# Designing a minibinder for an acyl carrier protein

The target is an acyl carrier protein from Streptomycetaceae, a member of a family that ferries growing acyl chains between enzymes. Its site is largely helical, with hydrophobic side chains set among acidic ones.

Target sequence: MAEQLTSERLFVILRECAGEDDAAASGDNRIDMEFTALGYDSLALLEATARVSREYGVEIPEEALADVKTPGQFLAVVNPLTAG

Starting binder, 93 residues: SRRLERRMDRLEEALRRYAAEIPPGELEPAIDVAVAVAERGGDTEESARALDEALRAIDRLARRHVRSERRARMVVMLYADYARVAARVARAR

Backbone model:
């Protein structure tokens, strides 16, 4: 229950939820790119959020995700919850 | 394209879940509009205008009925993606 979500694991989950690897193969800063720029639609993000909640045993409040547009922002919201 | 049709169905299911606070009498016509726009063809100026009007309409419904700002944004995003996939399904036929 104290396991931290890594960027590597998050990208694996996103790829699986999209059904194929739609992530841009650009740059070293994918963690700071918006999900839409990486090729992930709203369903992929929704399913990834549900998967992370189930896998890490956390409930992610929708308000906490209100300003999340990038994988880095997603990690910043989720990881404090896994610590509790 | 059964893969696209399944994606379309999954998007509709998610949309309805996130839009549960929108009265069915307003949500169902909005969903029907997305399908109608998709079936008319996606690349005409008329179709693009119709989609834009549909997006503004669902945005108004979401802002009016959906309490959470995040969920309201999700409703609009899911709707837009639903319309895009529906157009791809229509073109594949």
């Amino acid at each position: 229950m104290a396991e931290q979500l890594t960027s590597e694991r998050l990208f694996v989950i996103l790829r699986e939820c999209a059904g194929e690897d739609d992530a841009a193969a650009s740059g070293d800063n994918r963690i700071d790119m918006e999900f839409t720029a990486l090729g992930y639609d709203s369903l992929a993000l929704l399913e990834a959020t549900a998967r992370v909640s189930r896998e890490y045993g956390v409930e992610i409040p929708e308000e906490a995700l209100a300003d999340v547009k990038t994988p880095g922002q997603f990690l910043a919201v989720v990881n404090p919850l896994t610590a509790g | 394209s059964r893969r696209l049709e399944r994606r379309m169905d999954r998007l509709e299911e998610a949309l309805r879940r996130y839009a549960a606070e929108i009265p069915p009498g307003e949500l169902e016509p909005a969903i029907d509009v997305a399908v109608a726009v998709a079936e008319r063809g996606g690349d005409t100026e008329e179709s693009a205008r119709a989609l834009d009007e549909a997006l503004r309409a669902i945005d108004r419904l979401a802002r009016r009925h959906v309490r959470s700002e995040r969920r309201a944004r999700m409703v609009v995003m899911l709707y837009a993606d639903y319309a895009r996939v529906a157009a791809r399904v229509a073109r594949a036929r």

All structures and outcomes here are computed, and none has been measured in an experiment. The binder faces the target with helices 1 and 4. Every swap is made in the binder, and each design is compared with the parent, the best design up to that point.

## 1. L11->F

What does L11->F do in helix 1, where the leucine rests against target L43?

The design is a better predicted binder and becomes the parent. F11 also meets L43, probably covering it more fully, and an unfavorable approach between binder D81 and target D41 disappears.

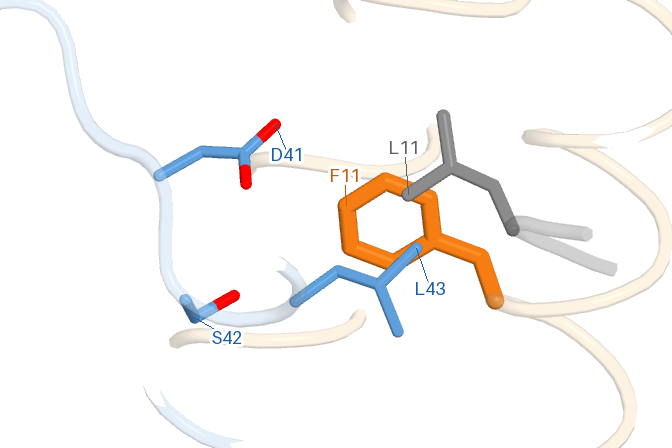
L11->F near target D41, S42 and L43, with the old side chain gray, the new one orange and target residues blue. The close-ups each come from a single predicted structure, whose polar contacts are dashed; the description keeps to bonds found in a majority of the models.

## 2. M77->R

How does M77->R fare in helix 4, where the methionine lies against target S42?

Predicted binding is essentially unchanged, so the parent stays. R77 keeps the S42 contact and hydrogen-bonds to the backbone of target L65, a gain perhaps offset by the cost of confining a charged side chain.

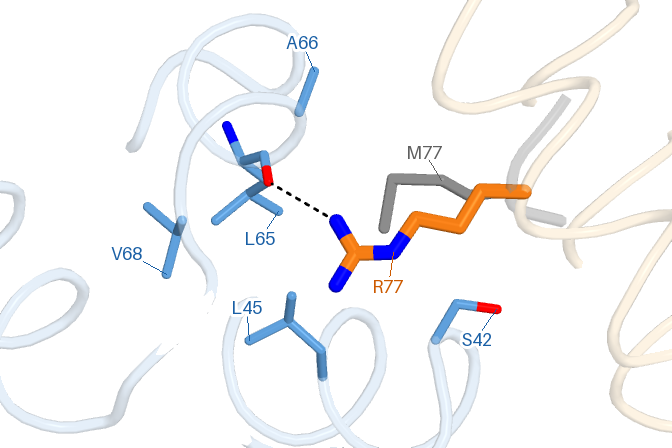
M77->R near target S42, L45, L65, A66 and V68.

## 3. L78->N and D81->E

What follows from L78->N with D81->E? In helix 4, L78 touches target S42 and L46, while D81 sits against target D41 and hydrogen-bonds to the side chain and backbone of S42.

The predicted effect is strongly negative, and the pair is dropped. No reliable binding arrangement emerges. A polar group at a hydrophobic contact or an overlong acid could each be responsible.

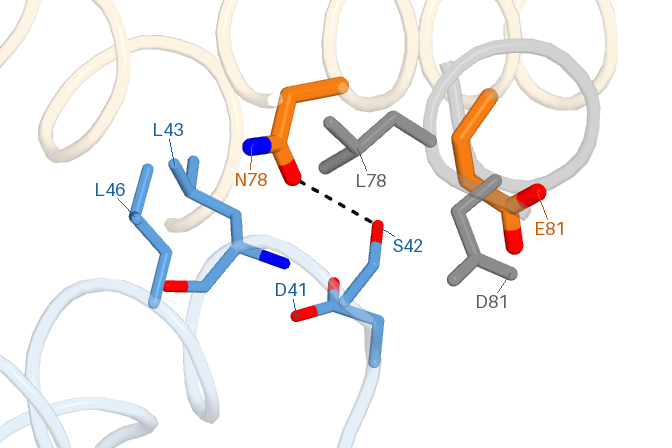
L78->N and D81->E near target D41, S42, L43 and L46.

## 4. M8->F and F11->L

What if helix 1 takes M8->F and F11->L? M8 makes no lasting contact with the target, and F11 leans on target L43.

This design comes out behind in the prediction and is set aside. F8 stays off the interface, and L11 still reaches L43. Given design 1, losing the ring at 11 is the likely cause, though F8 may contribute.

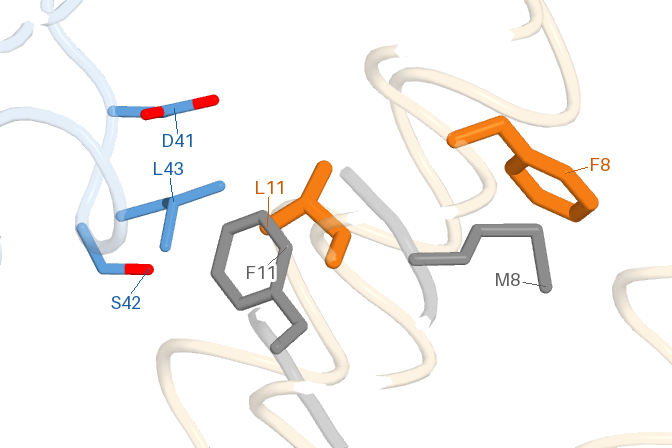
F11->L and M8->F near target D41, S42 and L43.

## 5. M74->F and M77->R

How do M74->F and M77->R work together in helix 4? M74 only grazes target L65 and A66, and M77 touches target S42.

The pair is predicted to improve binding, and both swaps enter the parent. F74 spreads across target S42, L45, L46, L65 and A66, while R77 hydrogen-bonds to the backbone of L65 and V68. Since R77 alone makes no difference in design 2, better filling of this hydrophobic patch probably drives the gain, possibly with the arginine's help.

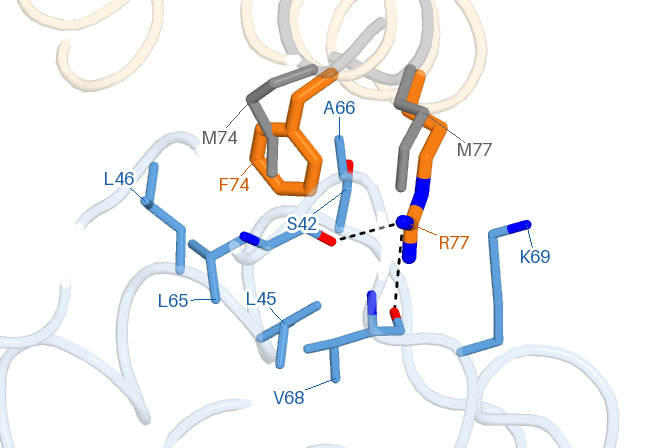
M74->F and M77->R near target S42, L45, L46, L65, A66, V68 and K69.

## 6. Y18->V and A34->P

What comes of Y18->V with A34->P? Y18, in helix 1, contacts target L46 and E62 and hydrogen-bonds to the E62 backbone. A34, in helix 2, is off the interface.

The design is expected to be a much stronger binder and takes over as parent. V18 keeps only the L46 contact, P34 stays clear of the target, and binder R71 gains a salt bridge to target E63. The smaller valine may let the helices settle closer, but proline could also alter the binder's shape, so neither earns sole credit.

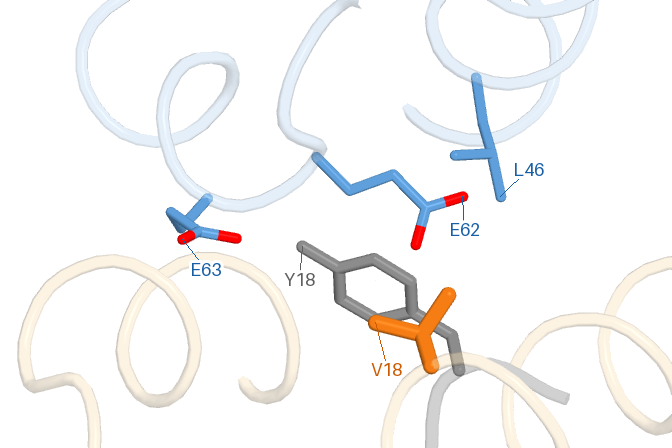
Y18->V near target L46, E62 and E63.

## 7. F11->V and F74->Y

What happens with F11->V and F74->Y? F11 now lies against target D41 and L43, and F74 against target S42, L46, L65 and A66.

The result is a far poorer predicted binder, and the parent stands. The model cannot place it with confidence. Valine may leave L43 poorly covered, or the tyrosine hydroxyl may be buried without a partner.

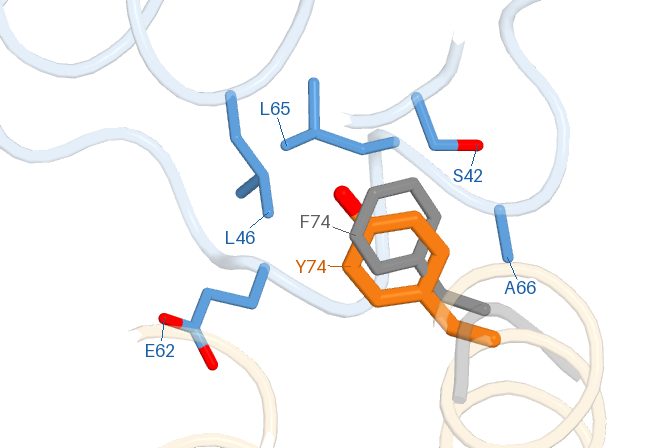
F74->Y near target S42, L46, E62, L65 and A66.

## 8. R10->Y

What is the effect of R10->Y in helix 1? The arginine touches target L43, forms a salt bridge with E47 and hydrogen-bonds to the C17 backbone.

The design comes out level in the prediction, so R10 remains. Y10 keeps only the L43 contact, while binder R3 gains a hydrogen bond to the backbone of target A18. The arginine's polar contacts appear replaceable.

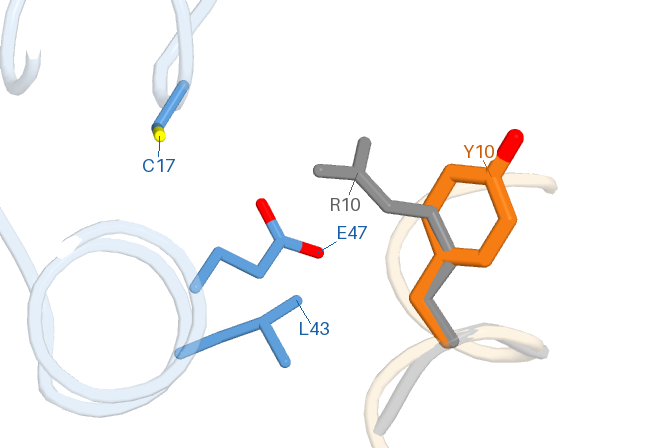
R10->Y near target C17, L43 and E47.

## 9. R73->D and L78->S

How does helix 4 respond to R73->D and L78->S? R73 rests on target A66 and pairs with D67, and L78 touches target S42.

The swaps are predicted to impair binding severely and are not kept. D73 disengages, and S78 just brushes target S42 and L46. Other contacts shift, including loss of the salt bridge from binder R17 to target E62. Both an acid facing an acidic surface and reduced hydrophobic bulk are plausible causes.

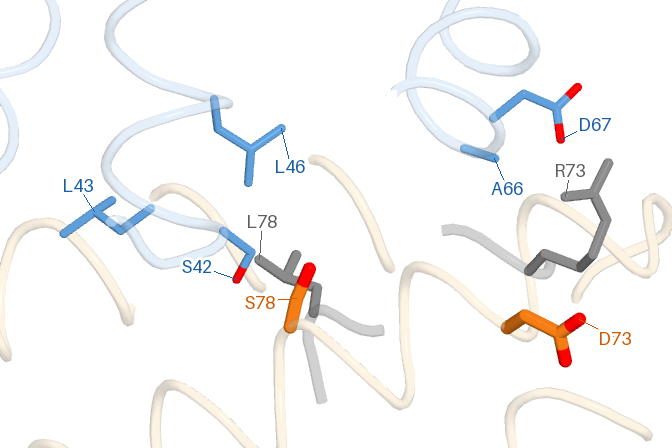
L78->S and R73->D near target S42, L43, L46, A66 and D67.

## 10. R71->P

What does R71->P do in helix 4, where the arginine forms salt bridges with target E62 and E63?

The design falls far behind in the prediction and is discarded. It has no dependable bound arrangement. Proline removes the positive charge and, lacking a backbone NH, may also distort the helix.

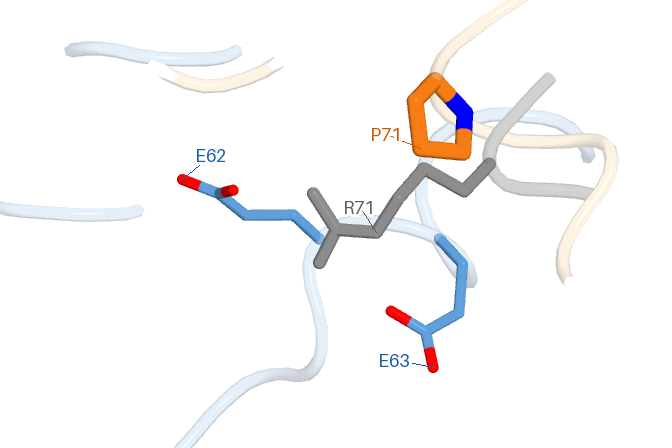
R71->P, laid onto the parent's pose, near target E62 and E63.

## 11. R3->N and L78->M

How do R3->N and L78->M fare? R3, early in helix 1, forms a salt bridge with target E20, and L78 meets target S42.

The predicted effect is neutral, leaving the parent in place. N3 loses touch with the target, M78 contacts target L46 instead of S42, and binder R10 loses its bond to the target C17 backbone. The outlying salt bridge seems dispensable, and methionine probably preserves the bulk of leucine.

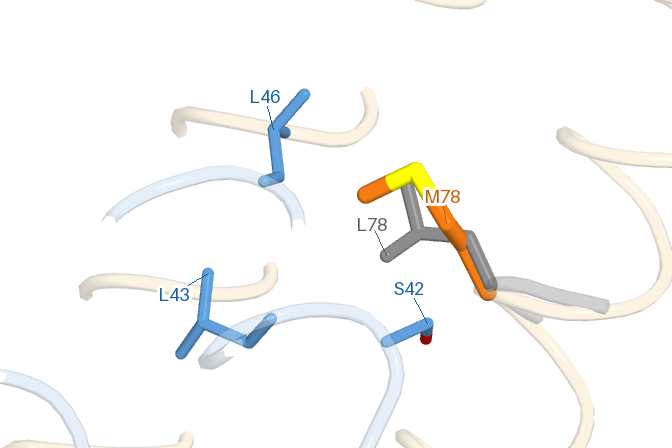
L78->M near target S42, L43 and L46.

## 12. F74->I

What changes with F74->I, given that the ring spans target S42, L46, L65 and A66?

Expected binding stays about the same, and F74 is retained. I74 touches target E63, L65 and A66. Binder R77 loses its backbone bonds to the target, while binder R3 and R73 gain polar contacts to target D21 and A66, respectively, which may compensate. In this parent, an aromatic ring is not required at 74.

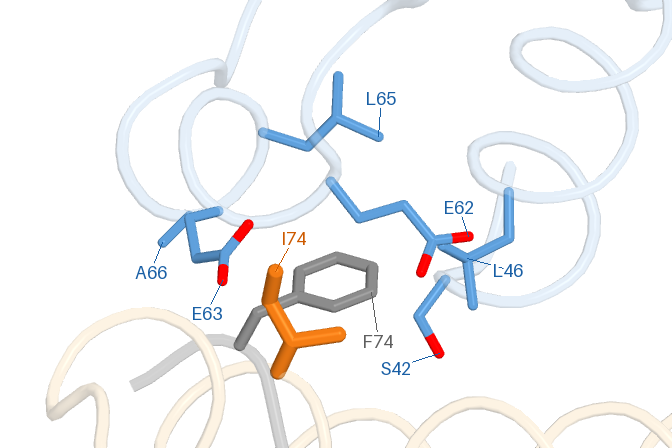
F74->I near target S42, L46, E62, E63, L65 and A66.

## 13. F11->M and V18->Y

What if helix 1 carries F11->M and V18->Y? F11 contacts target D41 and L43, and V18 contacts target L46.

The design is expected to be a much weaker binder, so neither swap is kept. M11 touches only L43, while Y18 reaches L46 and E62. This fits the preferences suggested by designs 1 and 6, though the swaps cannot be weighed separately.

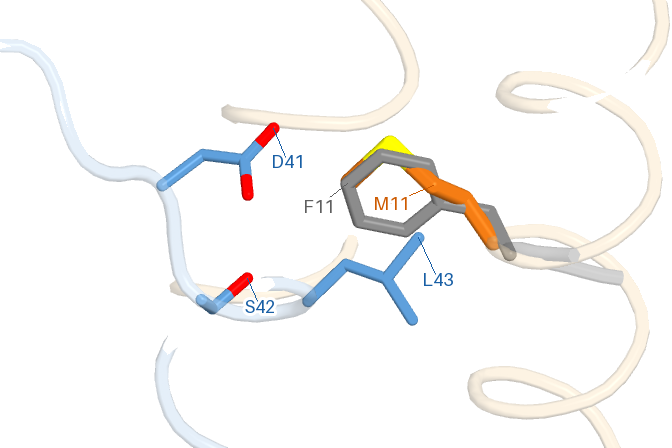
F11->M near target D41, S42 and L43.

## 14. R7->Q and R77->K

What follows from R7->Q with R77->K? R7, in helix 1, pairs with target D41 and leans on L43. R77 hydrogen-bonds to the backbone of target L65 and V68.

This is a poorer predicted binder, and both arginines stay. Q7 makes only a neutral hydrogen bond to D41, and K77 lies against target S42 without the backbone bonds. Design 12 tolerates losing those bonds, which hints at position 7 without settling the matter.

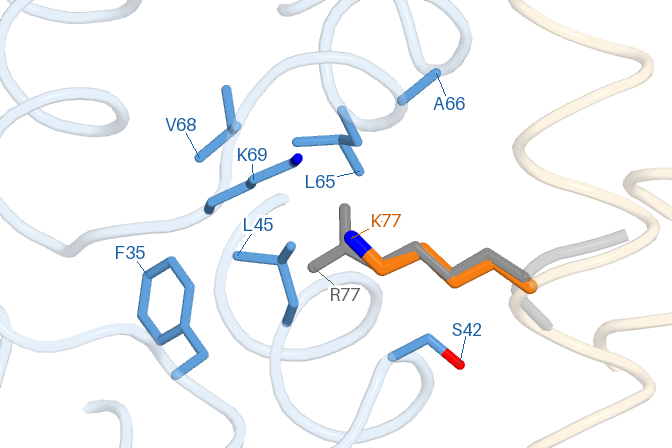
R77->K near target F35, S42, L45, L65, A66, V68 and K69.

## 15. D81->N

What does D81->N do, where the aspartate sits beside target D41 and hydrogen-bonds to both side chain and backbone of S42?

The predicted effect is sharply negative, and D81 stays. N81 keeps the D41 contact and the side-chain bond but loses the backbone bond. Target S42 begins a helix, where exposed NH groups favor a negatively charged acceptor. Aspartate probably caps that helix better than a neutral amide can.

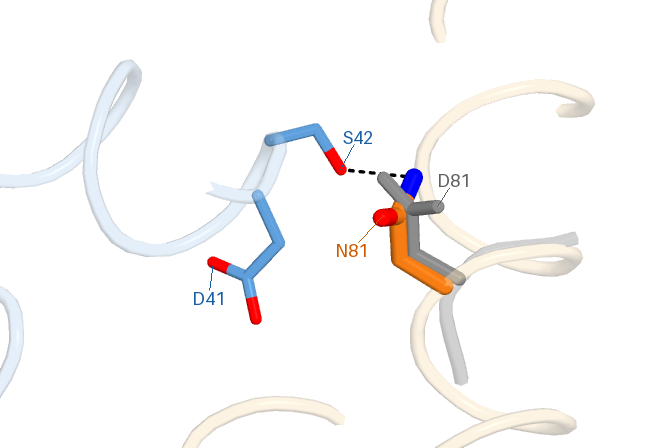
D81->N near target D41 and S42.

## 16. F11->L and R77->I

How do F11->L and R77->I combine? F11 covers target D41 and L43, and R77 bonds to the target backbone at L65 and V68.

They are predicted to impair binding, and the parent is unchanged. L11 touches only L43, and I77 scarcely reaches target S42 and A66. Binder D81 again comes uncomfortably near target D41, as in the starting design. The leucine may therefore explain the loss, although I77 could add to it.

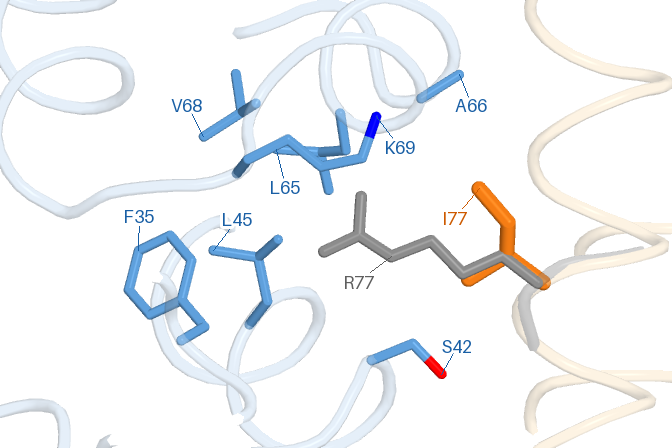
R77->I near target F35, S42, L45, L65, A66, V68 and K69.

## 17. R77->H and D81->S

What comes of R77->H and D81->S? R77 bonds to the backbone of target L65 and V68, and D81 to the backbone and side chain of target S42.

The design comes out far behind in the prediction and is dropped. H77 only skims target S42 and A66, and S81 keeps just the S42 side-chain bond. As in design 15, losing the acid at 81 could be enough to explain this.

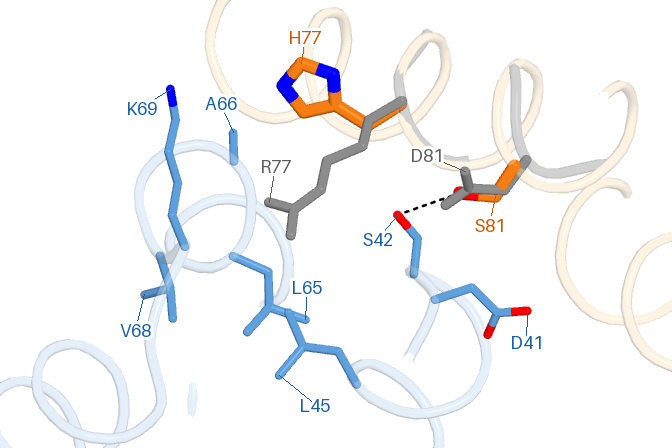
R77->H and D81->S near target D41, S42, L45, L65, A66, V68 and K69.

## 18. R71->E and R73->H

What happens with R71->E and R73->H? R71 pairs with target E62 and E63, while R73 touches target A66 and pairs with D67.

The result is a much poorer predicted binder, so the parent holds. E71 puts a negative charge beside E62, and H73 makes no lasting contact. A new hydrogen bond from binder S68 to target E63 does not make up the difference. Repulsion and lost salt bridges probably both matter.

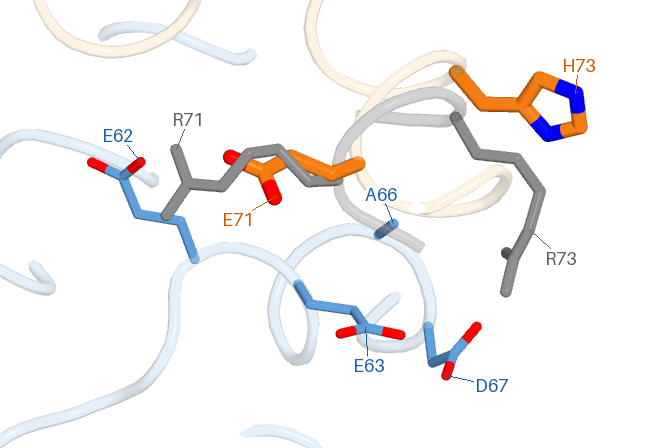
R71->E and R73->H near target E62, E63, A66 and D67.

## 19. R70->P

How does R70->P fare in helix 4, where the arginine rests against target E63 and forms a salt bridge with D67?

Predicted binding shows no real change, and R70 remains. P70 still touches E63 but gives up the salt bridge. Binder R73 may suffice as a partner for D67, and proline is often tolerated near the start of a helix.

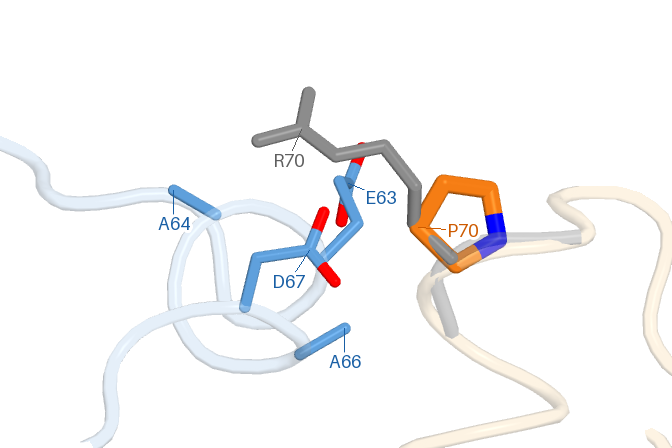
R70->P near target E63, A64, A66 and D67.

## What this target wants from a binder

The best overall is design 6, which carries L11->F, Y18->V, A34->P, M74->F and M77->R. It is a far better predicted binder than the start, with a confidently modelled interface.

Final sequence: SRRLERRMDRFEEALRRVAAEIPPGELEPAIDVPVAVAERGGDTEESARALDEALRAIDRLARRHVRSERRARFVVRLYADYARVAARVARAR

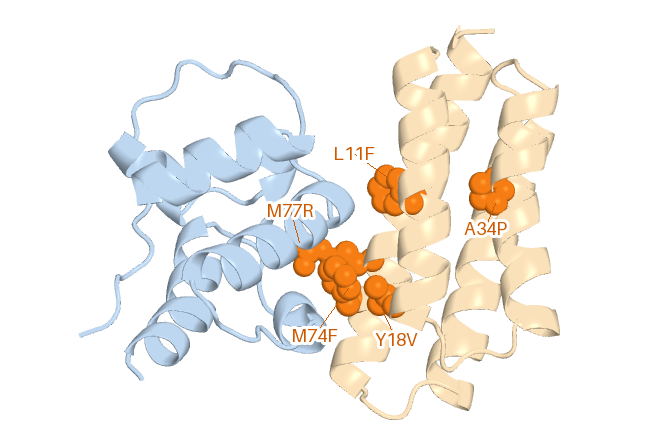
The whole final complex, target pale blue and binder pale orange, with side chains that differ from the start as orange spheres.

The predictions favor hydrophobic cover at the center of the site: binder F11 over target L43, phenylalanine or isoleucine at 74 against target L65 and A66, and leucine or methionine at 78. Compact V18 beside target L46 also looks favorable, though its effect is never isolated.

The clearest polar preference is for binder D81, bonded to target S42 and its backbone. The predictions also favor R71 facing target E62 and E63. With less certainty, they support R7 at target D41, R73 at target D67 and R77 along the backbone of target L65 and V68. Binder positions 3, 10 and 70 tolerate the swaps tried.

They argue against replacing D81, losing the ring at 11 or putting proline at 71. Judging from paired swaps, they also disfavor small polar residues at 78 and acids at 71 or 73, which face the target's own acidic side chains.